# Tuning a nanobody against RusA, mutant by mutant

Our target is endodeoxyribonuclease RusA from Micrococcales, or possibly one domain of it. The binding site spans several β-strands, one side of a helix and nearby loops. The binder is a 121-residue nanobody.

Target sequence: MKVDFLIPQAMILTSNQRLNPHVKAKKTKALRQLAESESRGLRGPTPCRVIAWLGFQDRRRRDAPNWWPTIKALIDGMVDAGVWEDDNSTIIQGPDHRILDYRCQKGHVYVSIEIGPPEPARSSFLEHAKS

Starting nanobody: QVQLVESGGGLVQAGGSLRLSCTASGYTFQINIMAWYRQAPGKERELVAAIYIRGTPQYADSVKGRFTISRDNTKNTVSLQMDSLKPEDTAVYYCNALDLSEEGEEMDNFWGQGTQVTVSS

The two are predicted to dock like this:
């Protein structure tokens, strides 16, 4: 199961940003509401594995986990929609952050939240970005 | 291959309305995200509205409350109802479709040829 978003750069949150707390709260709320609306009526498996796929406007090398604040806001919105009862690690494995082989429109980041069955105990090595 | 055909552009007076339509053909499954972009002379192409596969709309601030995006997933058709048009809305409007490959690891990005919208004052 996948839930997909095309997020304007102006709504993107990254770990490296220095934002006014009110601006950060506004962007977080907007992302959360977007994901809640698009996830309404969906139900994910419990437990599950989550992969956050990121598509950028170019193929420059990026540290995908830097987008965790955006991904967290989207997952929180999905929890609000009832996809899961909550987002703790006993229910959700991940999210693992991965990069799509894709060029998104300029000024946007494409995000695909993939929800699948939990991986076997050996899957923790897959959390590393391919290089 | 996916082809996007736009219709509904034209000349309208300020305060008037137009409805744009775009149909994706040659697709293999439902289109994940459909959108309208616009480009005025000398400006960069900008997002006007997007609609996700489950029907959630997304609007640029400049068009909120005036434009309404909708889609028909059975025909892969996206429409943009444009009300209370302003001269600033004058641009070429492009239909856009984002489609996942069957395996979901790659994304195809398709553009229409564009349709002119001209709003006279």
């Amino acid at each position: 199961m996948k839930v997909d978003f095309l997020i304007p750069q102006a709504m993107i949150l990254t770990s490296n940003q220095r934002l006014n707390p009110h601006v950060k709260a506004k962007k977080t709320k907007a992302l959360r509401q977007l994901a809640e609306s698009e996830s309404r009526g969906l139900r994910g498996p419990t437990p599950c594995r989550v992969i956050a796929w990121l598509g950028f406007q170019d193929r420059r090398r990026r540290d995908a986990p830097n987008w965790w604040p955006t991904i967290k806001a989207l997952i929180d919105g999905m929890v609000d929609a009832g996809v899961w009862e909550d987002d703790n690690s006993t229910i959700i494995q991940g999210p693992d952050h991965r990069i799509l082989d894709y060029r998104c429109q300029k000024g946007h980041v494409y995000v695909s939240i993939e929800i699948g069955p939990p991986e076997p105990a050996r899957s923790s090595f897959l959390e590393h970005a391919k290089s | 291959q996916v082809q996007l055909v736009e219709s509904g552009g034209g000349l309208v007076q300020a305060g008037g309305s137009l409805r744009l339509s775009c149909t994706a053909s040659g697709y293999t499954f439902q289109i994940n995200i459909m959108a309208w972009y616009r480009q005025a002379p000398g400006k960069e192409r900008e997002l006007v509205a997007a609609i996700y596969i489950r029907g959630t709309p997304q609007y640029a601030d400049s068009v909120k409350g005036r434009f309404t995006i909708s889609r028909d997933n059975t025909k892969n058709t996206v429409s943009l109802q444009m009300d209370s048009l302003k001269p600033e809305d004058t641009a070429v409007y492009y239909c856009n479709a984002l489609d996942l490959s069957e395996e979901g690891e790659e994304m195809d990005n398709f553009w229409g040829q564009g349709t002119q919208v001209t709003v006279s004052s």

Every structure and binding effect here is a computed estimate, and none has been measured. Each mutant is compared with its parent, the best design so far. Numbering is sequential along each chain and follows no antibody scheme.

At the start, the binder's CDR2 loop meets the target helix around E38, while CDR1 and CDR3 lie over the strands around target Y110. Mutations always refer to the binder.

## 1. T56→S

Does T56→S in CDR2 cost us any binding?

Result: Yes, the predicted loss is large, and the parent stays.

Binder T56 hydrogen-bonds to target S37 and E38 and rests against both. Serine keeps the hydroxyl but lacks the methyl group, which may help seat it on the helix. The mutant cannot be placed reliably, so its contacts are unknown.

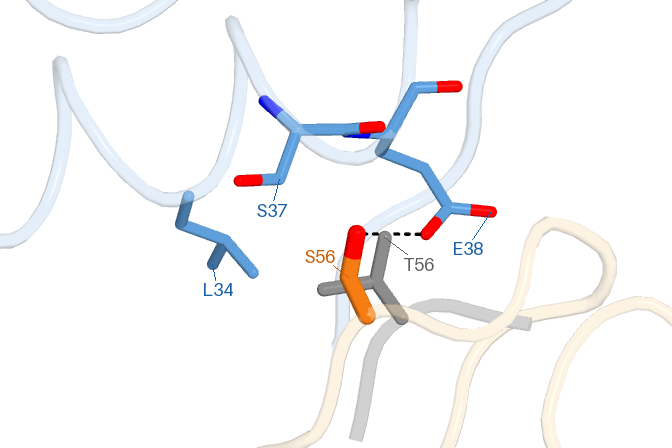
T56→S beside target L34, S37 and E38, with the old side chain gray, the new one orange and target residues blue. These views use one predicted model apiece and draw its polar contacts as dashes; the text follows the consensus of the predictions, so the two can differ.

## 2. L100→H + E102→Y + E103→G

How does the CDR3 mutant L100→H + E102→Y + E103→G fare against the parent?

Result: It fares far better in the prediction and becomes the parent.

The old residues offer little beyond binder L100 touching target K2. Now H100 hydrogen-bonds to target S112 and, through its backbone, K2, while lying against target W53, L100 and Y110. Binder Y102 reaches target M1, K2 and E114, and the G103 backbone bonds to E114. Removing acidic side chains near that glutamate may also help, but no single mutation can take the credit.

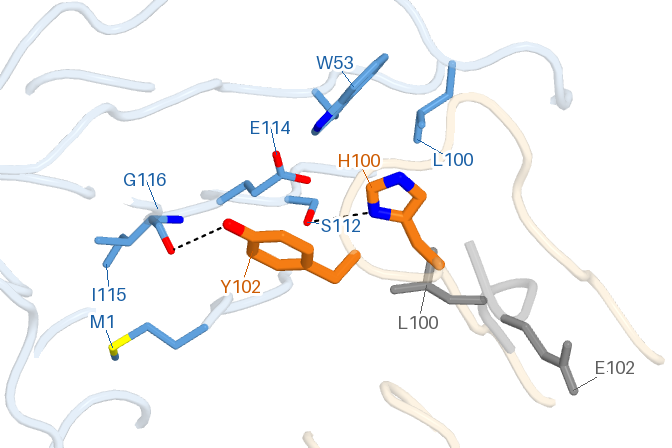
L100→H and E102→Y among target M1, W53, L100, S112 and E114.

## 3. I53→K

Does I53→K in CDR2 lose or gain affinity?

Result: It gains predicted affinity and is carried forward.

Both residues hydrogen-bond to target E38 through the backbone, so the contacts do not explain the gain. A positive charge near that glutamate is one possible reason.

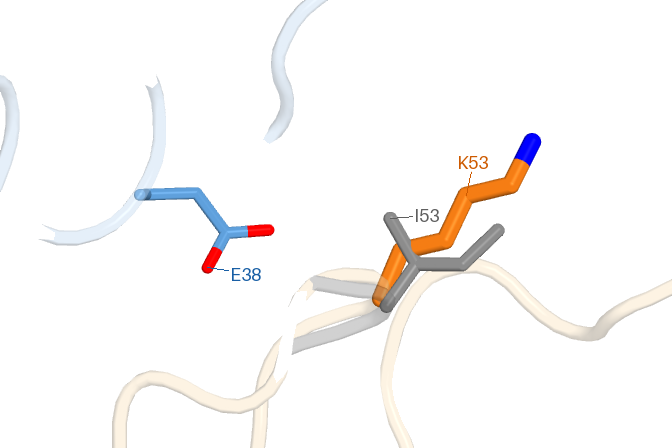
I53→K beside target E38.

## 4. I33→L + Y52→F + T56→G

Is there a binding cost to I33→L + Y52→F + T56→G?

Result: Yes, modelled binding falls sharply, and we keep the parent.

In CDR1, I33 covers target D4, F5, L6 and Y110. In CDR2, Y52 sits between strand and helix and bonds to the backbone of target L6, while T56 holds the helix. The mutations reshape the first side chain and strip the hydroxyls from the others. No dependable pose emerges, and their effects cannot be separated.

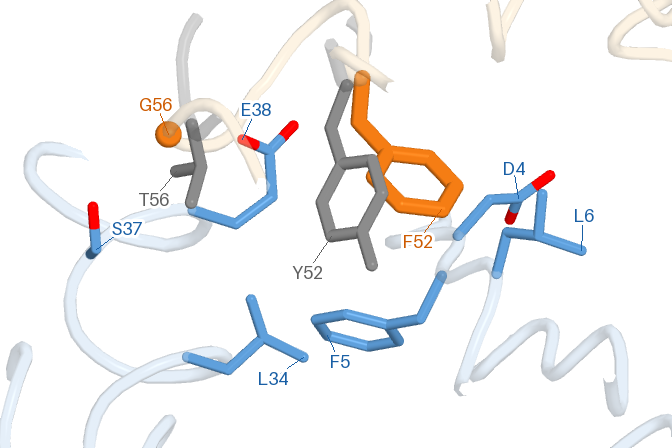
Y52→F and T56→G laid onto the parent's pose, near target F5, L6, L34, S37 and E38.

## 5. T56→S

How does T56→S fare when made in the current parent?

Result: It is predicted to fare worse, so threonine stays.

This time there is a pose to inspect. Binder S56 still bonds to target E38, but loses its contact with S37 and the bond to the E38 backbone. Binder R54 also leaves target L42. New contacts, including a salt bridge from binder D99 to target K2, apparently do not make up for a looser fit on the helix.

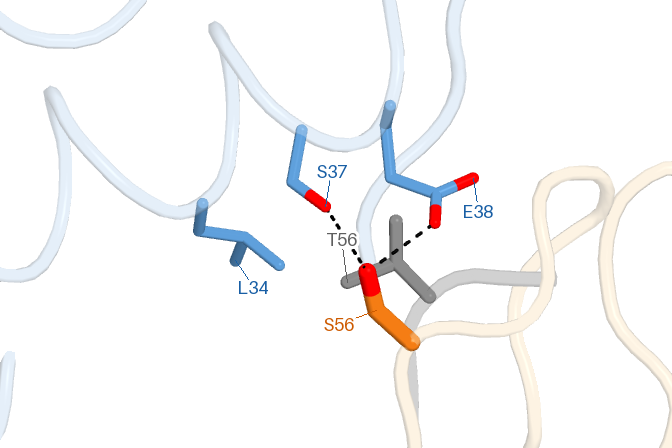
T56→S with target L34, S37 and E38.

## 6. M107→V + N109→E

Does affinity rise or fall with M107→V + N109→E in CDR3?

Result: Computed affinity rises, and both mutations join the parent.

Binder N109 only leans on target Y102, whereas the longer E109 also hydrogen-bonds to that tyrosine and to target Q105. V107 keeps methionine's contacts with target Y102 and Y110 but no longer reaches target L100. Binder N32 loses its bond to target D4. The new hydrogen bonds plausibly outweigh these losses, though neither mutation is tested alone.

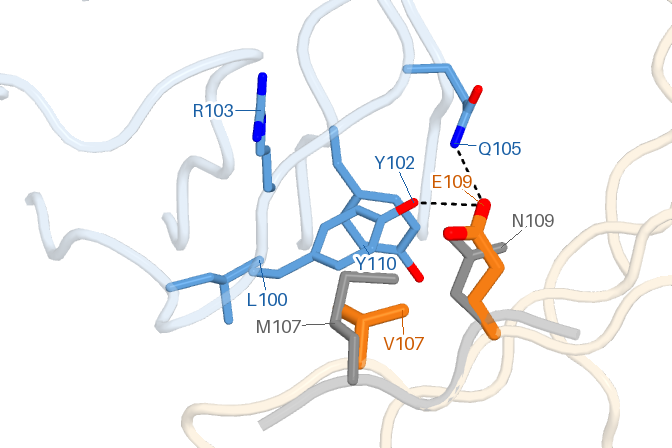
M107→V and N109→E near target L100, Y102, Q105 and Y110.

## 7. T56→K

Do we give up any binding with T56→K?

Result: Yes, a great deal in the prediction, and the parent stands.

Lysine might seem a natural partner for target E38, but K56 forms no salt bridge. It touches target L34 and keeps its own backbone bond to E38, losing threonine's other bonds to the helix. Binder R54 also loses its salt bridge to E38. A short, well-fitted hydroxyl side chain seems to matter more here than charge.

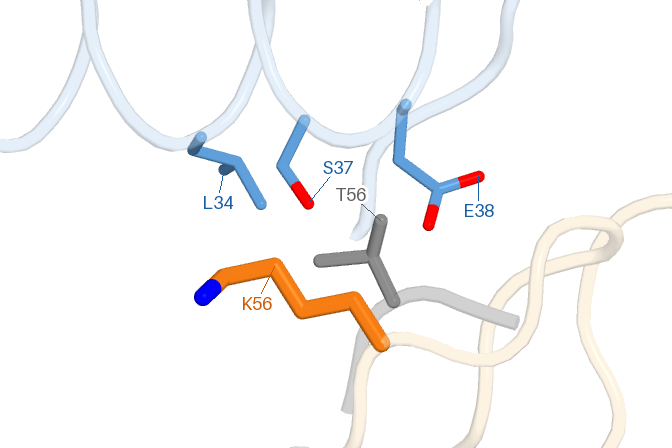
T56→K alongside target L34, S37 and E38.

## 8. H100→K

How does H100→K in CDR3 compare with the parent?

Result: Predicted binding is about equal, and histidine is retained.

Lysine preserves the backbone bond to target K2 and the packing against target W53, L100 and Y110. It exchanges hydrogen bonds to target D4 and S112 for a salt bridge with E114, which looks like an even trade.

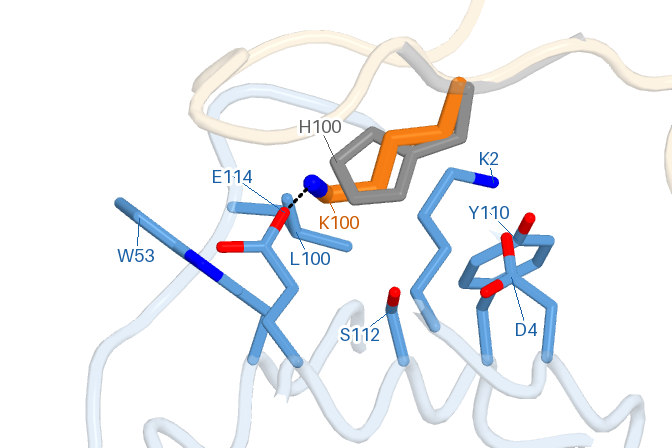
H100→K among target K2, D4, W53, Y110, S112 and E114.

## 9. N32→R + R54→I

Is affinity gained or lost with N32→R + R54→I?

Result: Much of the predicted affinity is lost, so neither mutation is kept.

In CDR1, N32 only grazes the target, while R32 forms a salt bridge with target D4. In CDR2, I54 keeps the backbone bond to target E38 but gives up arginine's salt bridge to it and the contact with target L42. The loss at the helix may outweigh the gain at the strand, although the pair leaves this unresolved.

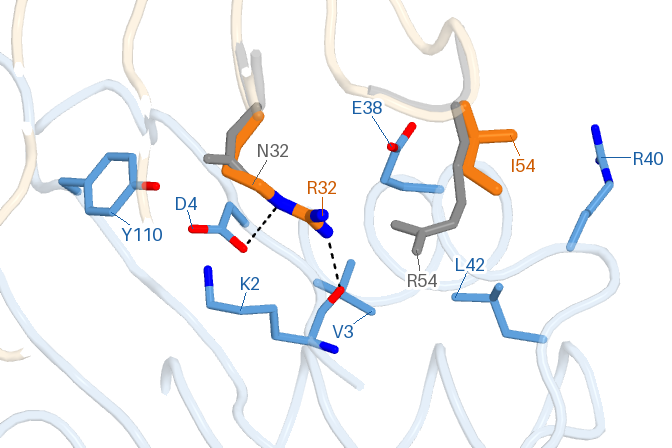
N32→R and R54→I near target K2, D4, E38 and L42.

## 10. E106→K

Does E106→K in CDR3 cost anything in binding?

Result: No, modelled binding holds about level, and the parent is unchanged.

Binder E106 sits near target D101, another negative charge. Lysine removes that pairing and touches the aspartate without forming a salt bridge. The repulsion may simply be too mild to matter.

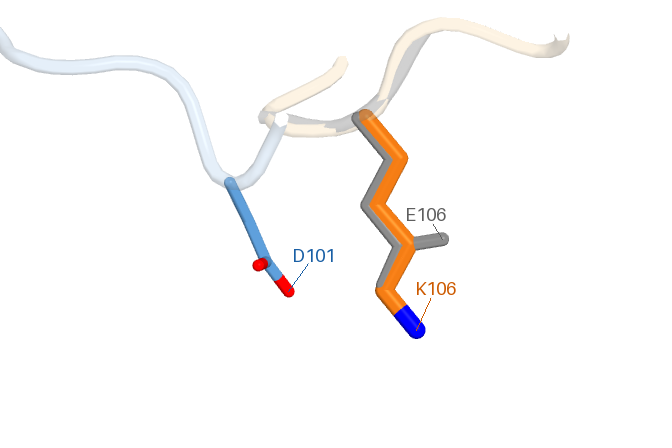
E106→K beside target D101.

## 11. I33→T + L98→D + Y102→D

How well does I33→T + L98→D + Y102→D do against the parent?

Result: It is predicted to do far worse and is set aside.

Binder I33 and the CDR3 residue L98 both rest on target Y110, while binder Y102 lies against target M1, E114 and I115. The mutant has no trustworthy pose. Putting polar or charged groups in place of these packing residues probably suits the strand surface poorly, but their individual costs are unknown.

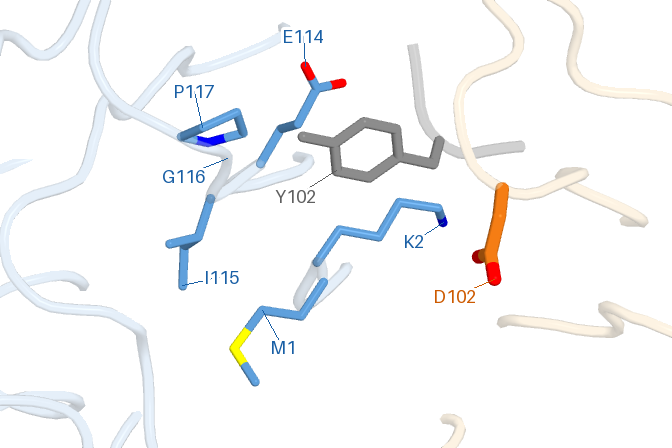
Y102→D laid onto the parent's pose, near target M1, K2, E114 and I115.

## 12. Y52→F + R54→N + S101→H

Does Y52→F + R54→N + S101→H raise or lower affinity?

Result: It lowers computed affinity greatly, and the parent remains.

Lacking a hydroxyl, binder F52 loses the bond to the backbone of target L6, along with packing against L6 and L34. N54 bonds to the backbone of target E38 but cannot replace arginine's salt bridge. CDR3 position 101 only brushes the target either way, so the CDR2 mutations are the likelier causes.

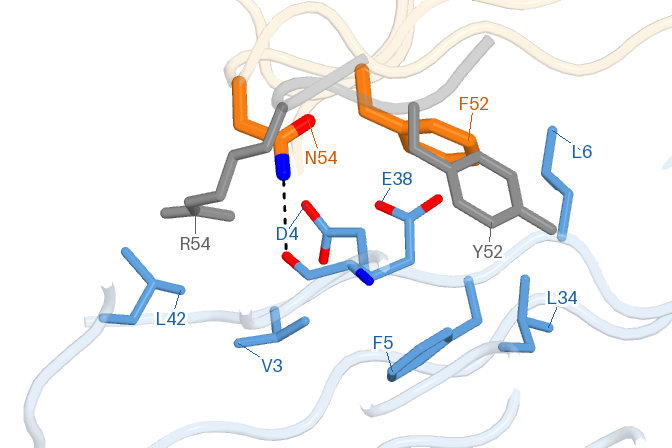
Y52→F and R54→N among target F5, L6, L34, E38 and L42.

## 13. I33→L + T56→F + L98→I

Do we pay a price in binding for I33→L + T56→F + L98→I?

Result: Yes, the predicted price is steep, and none is carried forward.

Binder L33 and I98 both still touch target Y110. F56 lies against target L34 and S37 but makes none of threonine's hydrogen bonds, and binder R54 loses its salt bridge to target E38. This fits the other results at position 56, though the accompanying mutations may contribute.

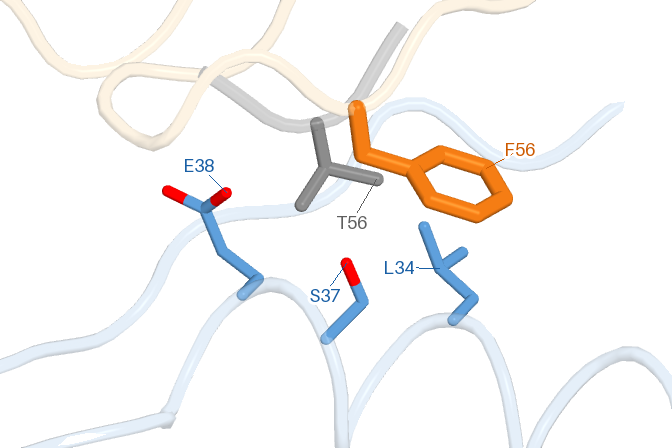
T56→F next to target L34, S37 and E38.

## 14. G104→F

How does G104→F in CDR3 measure up to the parent?

Result: It fares about equally in the prediction, so glycine stays.

Both residues merely skim target W53 and L100. The added ring seems to find no surface to settle against.

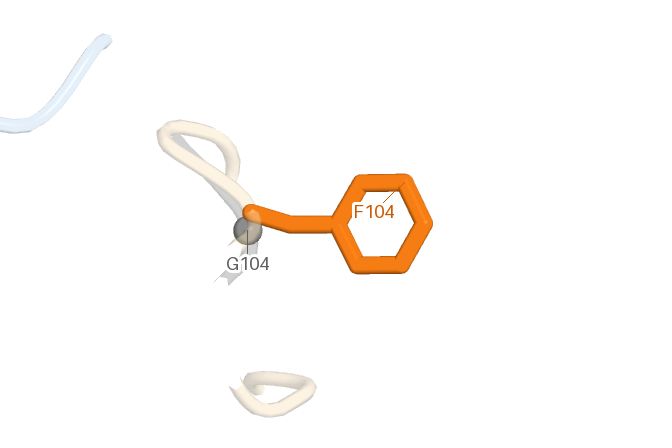
G104→F, with no target residue close enough to be drawn.

## 15. Y102→R + E105→N

Does the CDR3 mutant Y102→R + E105→N lose or gain affinity?

Result: Neither, as predicted affinity is about the same, and we keep the parent.

Binder R102 has no lasting contact to replace tyrosine's hold on target M1, E114 and I115, and binder G103 loses its bond to E114. N105 keeps the contact with target W53 and the backbone bond to target D101, and now packs against that aspartate too. Shedding a negative charge there might offset the losses, but the contacts give no clear explanation.

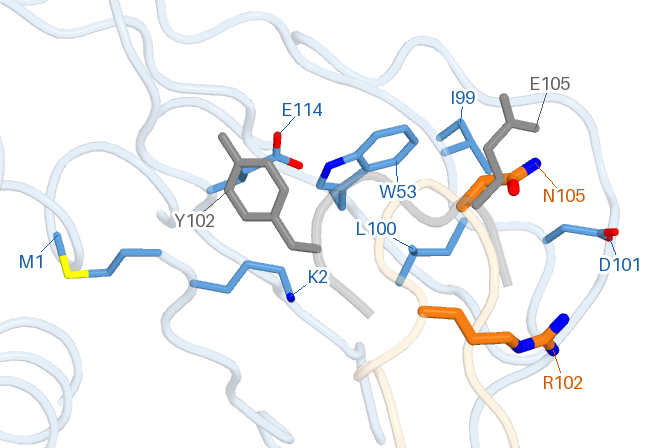
Y102→R and E105→N near target M1, W53, D101 and E114.

## The final design and what RusA wants

The best design is mutant 6, carrying I53→K + L100→H + E102→Y + E103→G + M107→V + N109→E. It is predicted to bind far better than the starting nanobody.

Final sequence: QVQLVESGGGLVQAGGSLRLSCTASGYTFQINIMAWYRQAPGKERELVAAIYKRGTPQYADSVKGRFTISRDNTKNTVSLQMDSLKPEDTAVYYCNALDHSYGGEEVDEFWGQGTQVTVSS

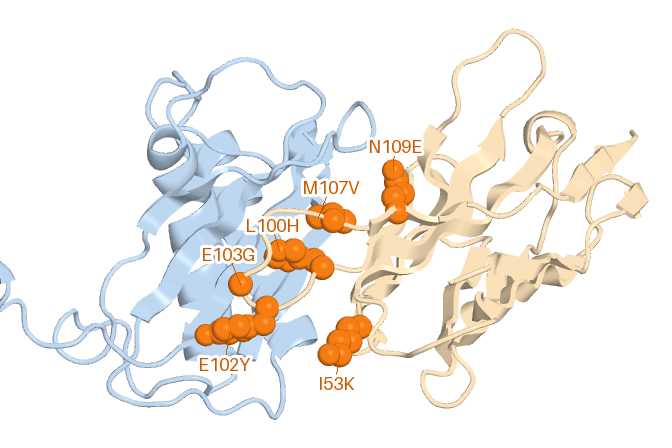
The final complex, with the target pale blue, the binder pale orange and side chains that differ from the start as orange spheres.

The predictions favor a CDR2 closely fitted around target E38. The clearest preferences are threonine at binder position 56, where even serine falls short, and lysine over isoleucine at 53. Combined mutants also suggest keeping Y52 for its hydroxyl and R54 for its salt bridge.

Across the strands, they favor hydrophobic side chains at binder 33 and 98 against target Y110, again on combined evidence. Position 100 suits histidine or lysine, each able to pack and make polar contacts. Binder Y102 and G103 belong to a favorable set, although the tyrosine appears replaceable. V107 with E109 suits the target loop bearing Y102 and Q105.

The predictions argue against shrinking or enlarging T56, stripping polar groups from CDR2, or making the strand-facing packing residues polar together. They show little to gain from bulk at binder 104 or a charge reversal at 106.